The target is a DUF2384 domain-containing protein from Pedobacter, and the binder is a helical minibinder of 90 residues. The site combines a helical surface of the target with its neighbouring loops, and offers both nonpolar and charged groups.

Target sequence: MKKKVDDLKNAEEPVVTYGVINETLMAAMMGNQHSSPSDFDLIALARKGIPKKSLTALGKQISLTMEEIASILHISDRTLQRYTQDTLVKTEYADRAIALAKLYERGIEVLGTTKAFNSWIRHPNKALNNETPLNLLDTGIGFEMVLQVLGRIEYGVFS

Starting binder sequence: MSSEEERLRALYRKKAREFILEYMEERKELTASEEFDFEPHLNVALGARTEFKRQVSPELWRRYLPAYNEVLDEFIDELVRLDREKKARQ

This is the structural model for those sequences.
């Protein structure tokens, strides 16, 4: 009987919601509230194309300029500027944008915060021949190298 | 935020800060240099987070998460400031 009262008086349990954002970067980019789209959802999205407004939203969420996004996607800044917010970028660019969003979600998960990841991705990295990870994202090989370094950090293997 | 929530947040922040500083001190040879070097300091700080997460239960980690990340961000802000000051002198 007294045990139940002591449990009820325990007020140490925080009301603080976990720092988990209730939406993913992908959900924000697609304009819905799904937190974990399937790979088939992402394939379908790439095939339909992504409206420019989704790239704008992605850039705001992950602190990349539209110029930086254009460089990663291999779209000229001028071409991207001509698009209206509802213009769909073609599948090859949409595929790269989705990959970038996935890399950012993974990087934030591995490194803990958006600030930690943004600092890391913009700073020269010895494992990447003193290139910034951001500068390497414009090629498929560079993209994979960045993912490999993130994997090593996640498992505590520093080289 | 309630007074109790503020106390718990402050406690979690204090313990997170103490862990990071102790972890950094135990590995100070990894960051030793005549001038500040951003990458080794960042790597050790991130390693501290990985180790803290490994040492606590998943439930306790979820309770720490907001406070731990705030302390990490403050530490990274300091690293960025030091790096900027170094570059300004070159």
């Amino acid at each position: 009987m007294k045990k139940k009262v002591d449990d009820l008086k325990n007020a140490e349990e925080p009301v603080v919601t976990y720092g988990v954002i209730n939406e993913t970067l992908m959900a924000a980019m697609m304009g819905n509230q799904h937190s974990s789209p399937s790979d088939f959802d992402l394939i379908a999205l790439a095939r339909k194309g992504i409206p420019k407004k989704s790239l704008t939203a992605l850039g705001k969420q992950i602190s990349l300029t539209m110029e930086e996004i254009a460089s990663i996607l291999h779209i000229s800044d001028r071409t991207l500027q001509r698009y209206t917010q509802d213009t769909l970028v073609k599948t090859e660019y949409a595929d790269r944008a989705i990959a970038l969003a996935k890399l950012y979600e993974r990087g934030i998960e591995v490194l803990g915060t958006t600030k930690a990841f943004n600092s890391w991705i913009r700073h020269p990295n010895k494992a990447l021949n003193n290139e910034t990870p951001l500068n390497l994202l414009d090629t498929g090989i560079g993209f994979e190298m960045v993912l490999q370094v993130l994997g090593r950090i996640e498992y505590g293997v520093f080289s | 935020m309630s007074s109790e929530e503020e106390r718990l947040r402050a406690l979690y922040r204090k313990k997170a800060r103490e862990f990071i500083l102790e972890y950094m001190e135990e590995r100070k040879e990894l960051t030793a240099s005549e001038e500040f070097d951003f990458e080794p300091h960042l790597n050790v700080a991130l390693g501290a987070r990985t180790e803290f997460k490994r040492q606590v239960s998943p439930e306790l980690w979820r309770r720490y998460l907001p406070a731990y990340n705030e302390v990490l961000d403050e530490f990274i802000d300091e690293l960025v400031r030091l790096d900027r000051e170094k570059k300004a002198r070159q």

In the starting design, helix 2 of the binder sets F38 against target H123, E39 against N125 and K126, L42 against W120, L46 against L111 and R49 against G112. From helix 3, binder N69, D73, I76 and D77 cover target G112, T113, K115 and A116, while binder P66 meets target Y18.

All structures and binding outcomes described here are computed predictions, and none has been measured. Each variant is compared with the parent sequence, meaning the best design up to that point. Mutations always refer to the binder.

## Variant 1: R63→K

R63→K, in helix 3, is predicted to be neutral. The arginine only grazes target Y18, and the lysine finds no lasting partner as the binder repositions. The positive charge is preserved, and the marginal contact appears to be worth little. The parent sequence is kept.

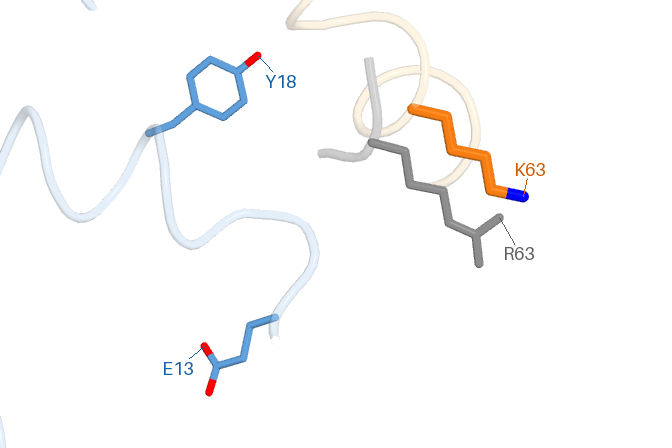
R63→K near target E13 and Y18, with the old side chain in gray, the new one in orange and target residues in blue. Only one of the repeated predictions is pictured each time, with dashes for its possible hydrogen bonds; some don't hold up in repeat predictions, and the text doesn't count them.

## Variant 2: D83→A

With D83→A in helix 3, the design is predicted to bind worse. The aspartate lies at the fringe of the interface, in light contact with target H123, yet the alanine variant cannot be placed reliably. A carboxylate can accept a hydrogen bond from histidine, which may make it more useful than so faint a contact suggests. D83 stays.

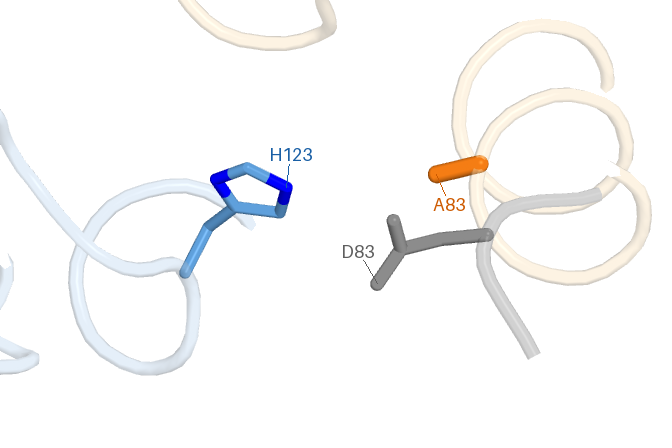
D83→A beside target H123.

## Variant 3: D77→M

The helix 3 mutation D77→M is expected to reduce affinity sharply. D77 lies against target K115 and forms a salt bridge with it. Methionine could touch the lysine's hydrocarbon stem but cannot balance its charge, a likely reason why no dependable complex emerges. The aspartate is retained.

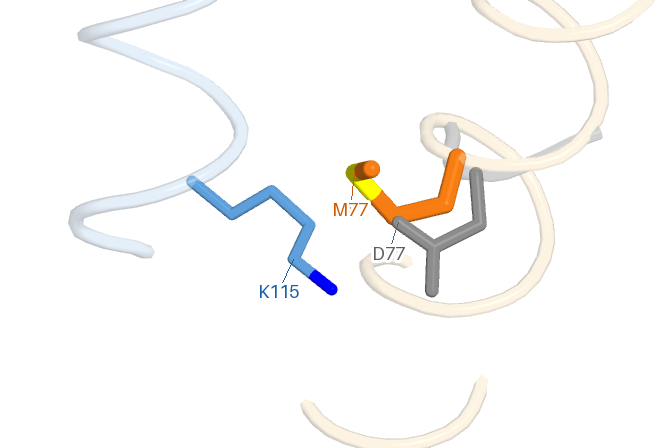
D77→M with target K115, the variant laid onto the earlier design's pose.

## Variant 4: T50→F

The variant carrying T50→F, in helix 2, is predicted to bind more tightly. Threonine scarcely reaches target I153 and E154. With the binder in an adjusted position, phenylalanine rests against both, and against target V110 and F158 as well. The larger nonpolar side chain probably covers surface that threonine leaves open. This variant becomes the parent sequence.

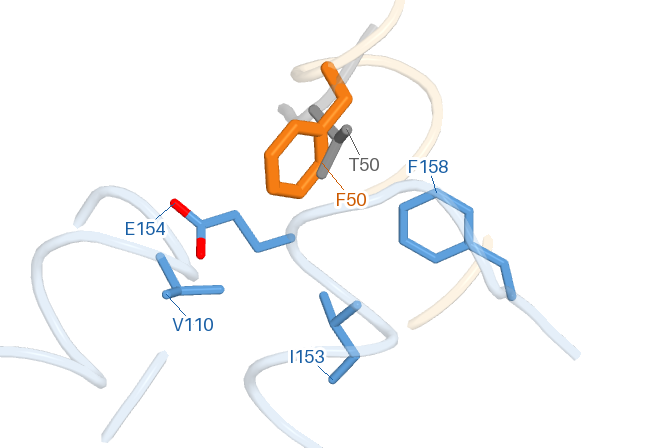
T50→F among target V110, I153, E154 and F158.

## Variant 5: D77→Q

The predicted effect of D77→Q is strongly negative. Glutamine can form hydrogen bonds, but it cannot reproduce the salt bridge to target K115, and the binding mode becomes uncertain. Since polar and nonpolar uncharged replacements both fare badly, the negative charge seems to be what matters, although both are also longer than aspartate. The mutation is dropped.

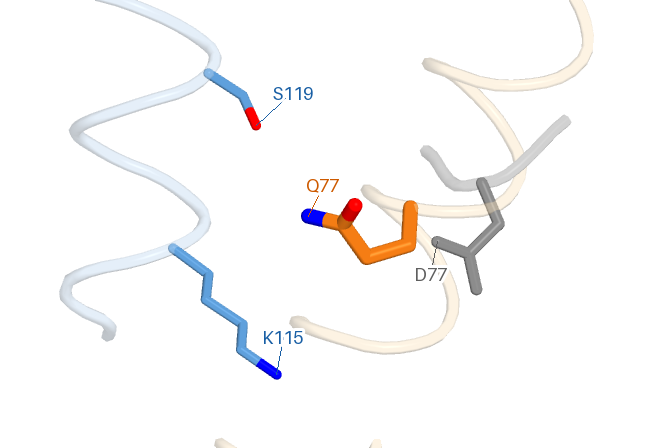
D77→Q near target K115 and S119.

## Variant 6: L30→V + I76→T

L30→V + I76→T is predicted to be highly deleterious. L30, in helix 1, has no persistent contact with the target, whereas I76, in helix 3, lies against target K115 and A116. The variant yields no well-defined complex. A smaller, more polar residue at 76 is the likelier cause, though an effect of V30 on the binder's fold cannot be excluded. Neither mutation is kept.

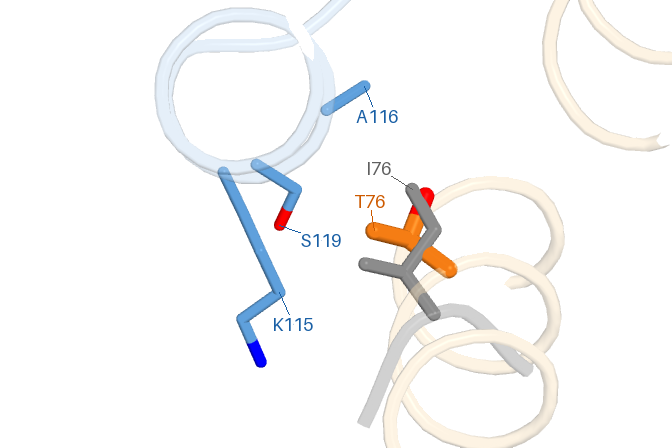
I76→T near target K115, A116 and S119.

## Variant 7: L42→W

With L42→W in helix 2, the design is predicted to bind more weakly. Leucine contacts target W120, and tryptophan adds L111 and A116. The binder also moves, and its E5, K15 and F19 meet target V16, L8 and V5, respectively. These added contacts do not explain the loss; perhaps the indole is too bulky to fit without displacing the helix. The parent sequence stands.

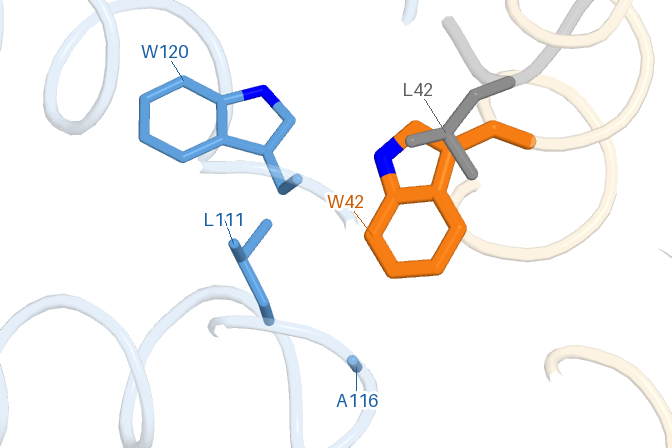
L42→W with target L111, A116 and W120.

## Variant 8: R17→V + F50→I

R17→V + F50→I is expected to enhance affinity. Position 17, in helix 1, makes no regular contact with the target in either form. Isoleucine at 50 gives up the ring's close packing and only brushes target I153, E154, G156 and F158, but the binder resettles so that its N43 and L46 both meet F158. The smaller side chain may let helix 2 seat better, although the two mutations' contributions cannot be separated. Both are carried forward.

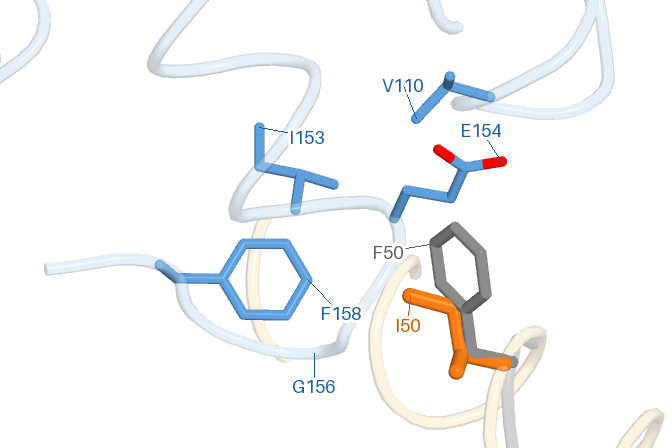
F50→I among target V110, I153, E154, G156 and F158.

## Variant 9: N69→L + D73→E

The helix 3 variant N69→L + D73→E is predicted to bind far worse. Both original residues touch target T113, and D73 also hydrogen-bonds to it and lies against K115. Leucine removes a polar amide, while glutamate keeps the charge but moves it outward by a methylene group. Either could upset a close polar fit and account for the lack of a credible bound arrangement. The pair is discarded.

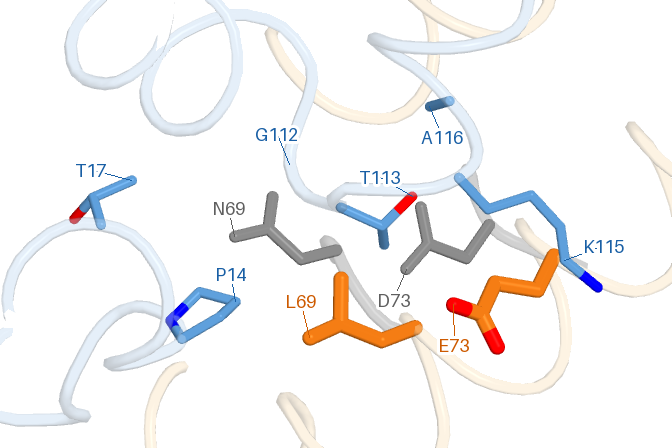
N69→L + D73→E with target P14, T17, G112, T113, K115 and A116.

## Variant 10: F38→I

For F38→I, in helix 2, the predicted effect is negative and large. The phenylalanine rests against target H123, and with isoleucine the binder has no trustworthy placement. Hydrophobic character alone seems insufficient here: a branched side chain lacks the reach and flat face that a ring offers to histidine. F38 remains.

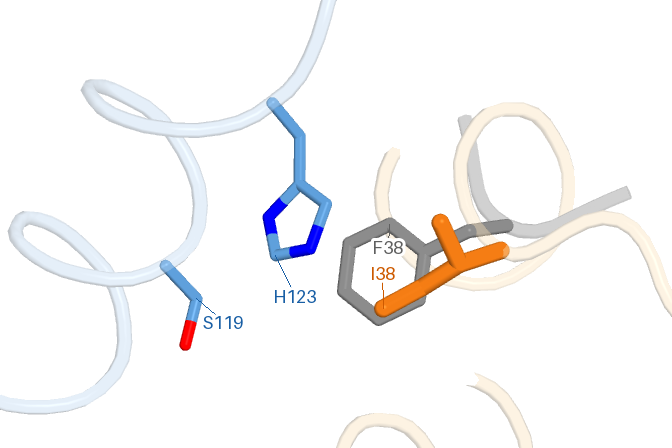
F38→I near target S119 and H123.

## Variant 11: S33→D

S33→D, in the loop before helix 2, is predicted to be deleterious. Neither residue engages the target consistently, but the binder changes position and its E39 no longer lies against target K126. The effect is presumably indirect, perhaps through the way the loop presents the start of the helix. Serine is kept.

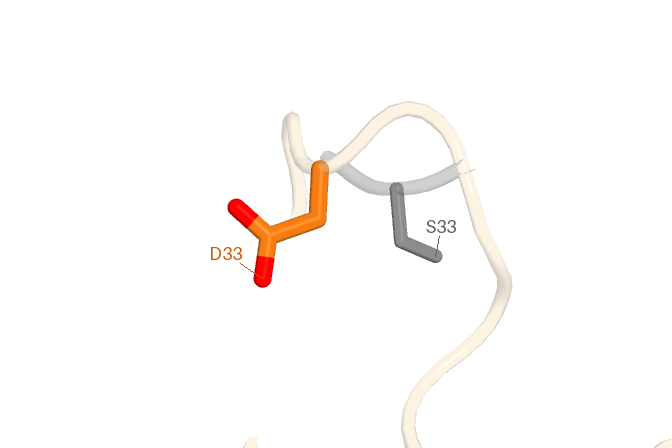
S33→D, with no target residue close enough to be drawn.

## Variant 12: N43→E + R49→Q

Together, N43→E + R49→Q are expected to reduce affinity greatly. In the parent sequence these helix 2 residues meet target F158 and G112, respectively; in the variant, the complex is poorly defined. A carboxylate beside a nonpolar ring may be costly, and glutamine lacks arginine's length and charge, so either mutation could be responsible. Neither is adopted.

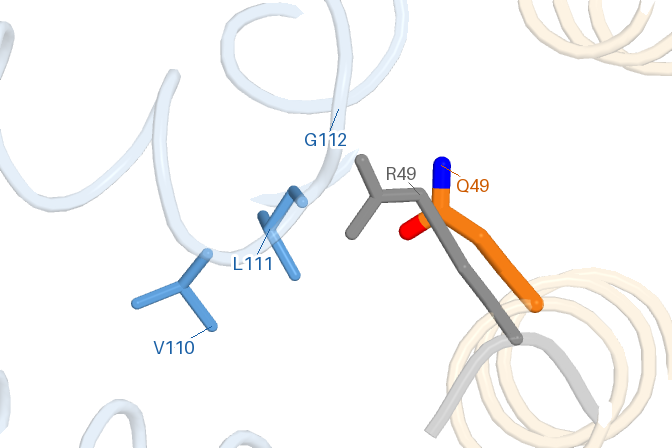
R49→Q near target V110, L111 and G112.

## Variant 13: D73→G

The D73→G variant is predicted to bind much more weakly. Glycine removes the side chain that hydrogen-bonds to target T113 and contacts K115, and no reliable binding mode remains. This single mutation shows that position 73 matters in its own right, though glycine's tendency to loosen helices may add to the loss. The parent sequence is unchanged.

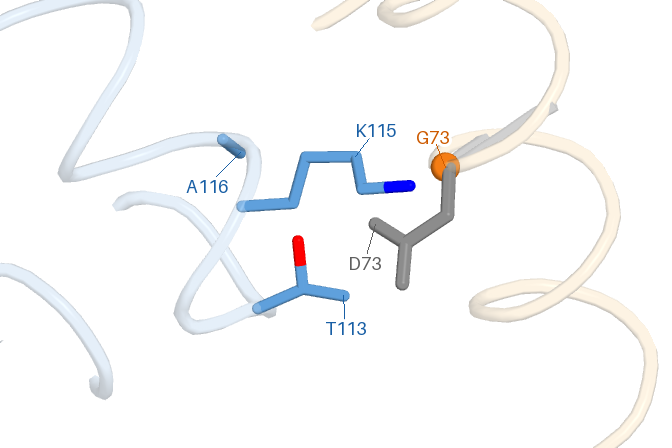
D73→G with target T113, K115 and A116, the variant laid onto the earlier design's pose.

## Variant 14: L42→F

L42→F is predicted to be beneficial. As the binder adjusts, phenylalanine keeps leucine's contact with target W120 and adds A116. Set beside the tryptophan variant, this suggests an optimum in size: a single ring fills the space better than leucine, while a fused ring system is too much. F42 enters the parent sequence.

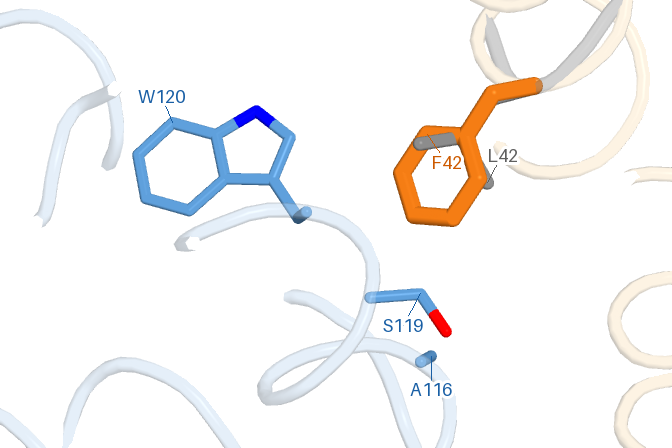
L42→F with target A116, S119 and W120, the old binder laid onto the new pose.

## Variant 15: N43→W + R63→L

With N43→W + R63→L, the design is predicted to bind worse. Position 63 has no stable target partner before or after. Tryptophan at 43 keeps asparagine's contact with target F158 and extends to W120 and I153, but the binder moves and its L46 parts from F158. The large ring may gain its contacts at a neighbour's expense, though its effect is not isolated. Both mutations are set aside.

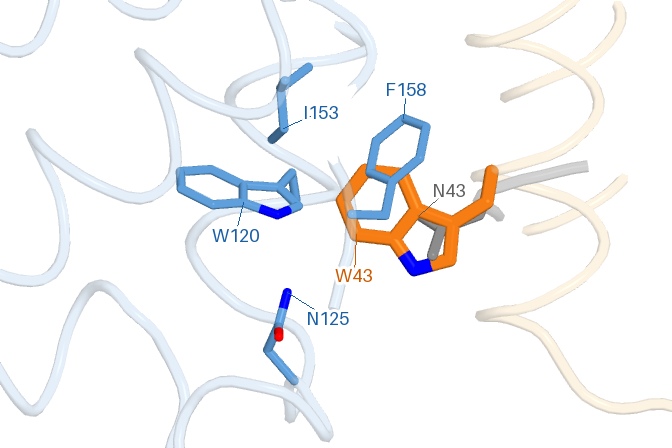
N43→W among target W120, N125, I153 and F158.

## Variant 16: N43→I + R63→E

N43→I + R63→E is predicted to be strongly deleterious. Isoleucine at 43 loses target F158 and only skims V157, and binder L46 again leaves F158 as the complex rearranges. Uncovering that ring is a plausible cause. E63 makes no lasting contact, but its reversed charge could also contribute. The parent sequence is retained.

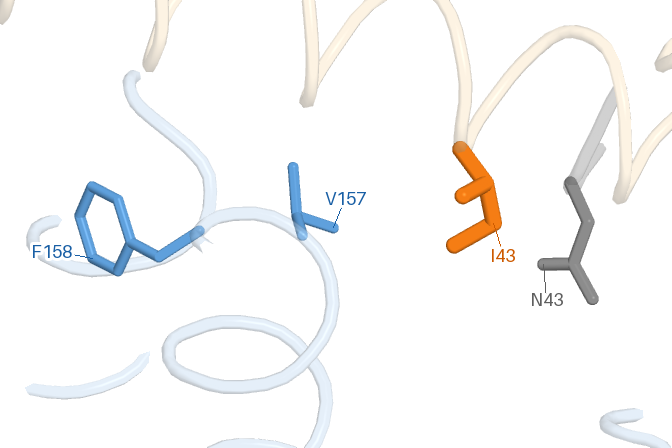
N43→I near target V157 and F158.

## Variant 17: I50→L + E59→W

I50→L + E59→W is expected to leave affinity about the same. Leucine makes the same glancing contacts as isoleucine with target I153, E154, G156 and F158, and position 59, in helix 3, stays unengaged. A change in placement brings binder L11 against target L8 without evident benefit. Position 50 appears to tolerate either aliphatic isomer, and the variant is not taken forward.

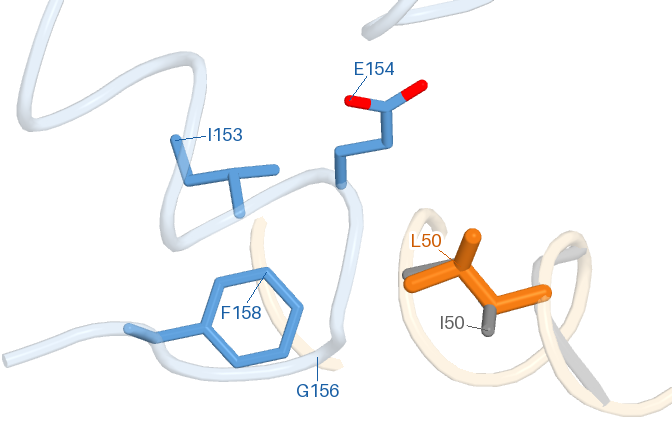
I50→L with target I153, E154, G156 and F158, the old binder laid onto the new pose.

## Variant 18: F42→R + R63→Q

The predicted effect of F42→R + R63→Q is severely negative. F42 lies against target A116 and W120, while R63 has no regular partner, and the variant cannot be positioned with any certainty. Placing a charge on this nonpolar patch is the most plausible explanation, although the mutations are tested only together. Neither is kept.

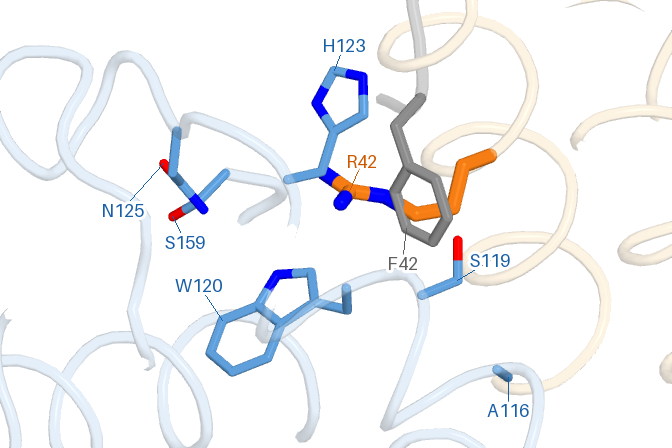
F42→R near target A116, S119, W120, H123, N125 and S159.

## The resulting design

The best design is variant 14, which differs from the start by R17→V + L42→F + T50→I. It is predicted to bind far better than the starting design, and its interface is modelled with confidence.

Final binder sequence: MSSEEERLRALYRKKAVEFILEYMEERKELTASEEFDFEPHFNVALGARIEFKRQVSPELWRRYLPAYNEVLDEFIDELVRLDREKKARQ

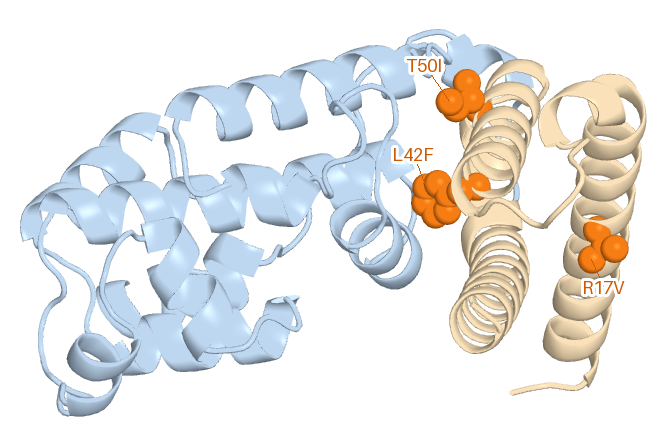
The whole final complex, with the target in pale blue, the binder in pale orange and the side chains that differ from the start as orange spheres.

The predictions favor a binder with a largely nonpolar face on helix 2. It needs an aromatic ring at 38 for target H123, and does best with phenylalanine at 42 for target A116 and W120. Binder L46 covers target L111 and shares F158 with binder N43, an arrangement seen with a medium-sized aliphatic residue at 50. Binder E39 hydrogen-bonds to the backbone of target K126, and R49 meets target G112, though neither is tested alone.

On helix 3, the predictions favor short acidic side chains: D73 for a hydrogen bond to target T113, D77 for the salt bridge with K115, and D83, which hydrogen-bonds to H123 in the final model. Binder N69 and I76 complete this face, while positions 17, 59 and 63 make little or no direct contact.

The changes to avoid are removing those aspartates, replacing the ring at 38 with a branched side chain, putting tryptophan at 42 and putting aspartate at loop position 33. Paired mutations also argue, less directly, against a positive charge at 42, a small polar residue at 76 and the replacements tried at 43. Extra contacts alone do not ensure better predicted binding, since a larger side chain must also leave its neighbours well seated.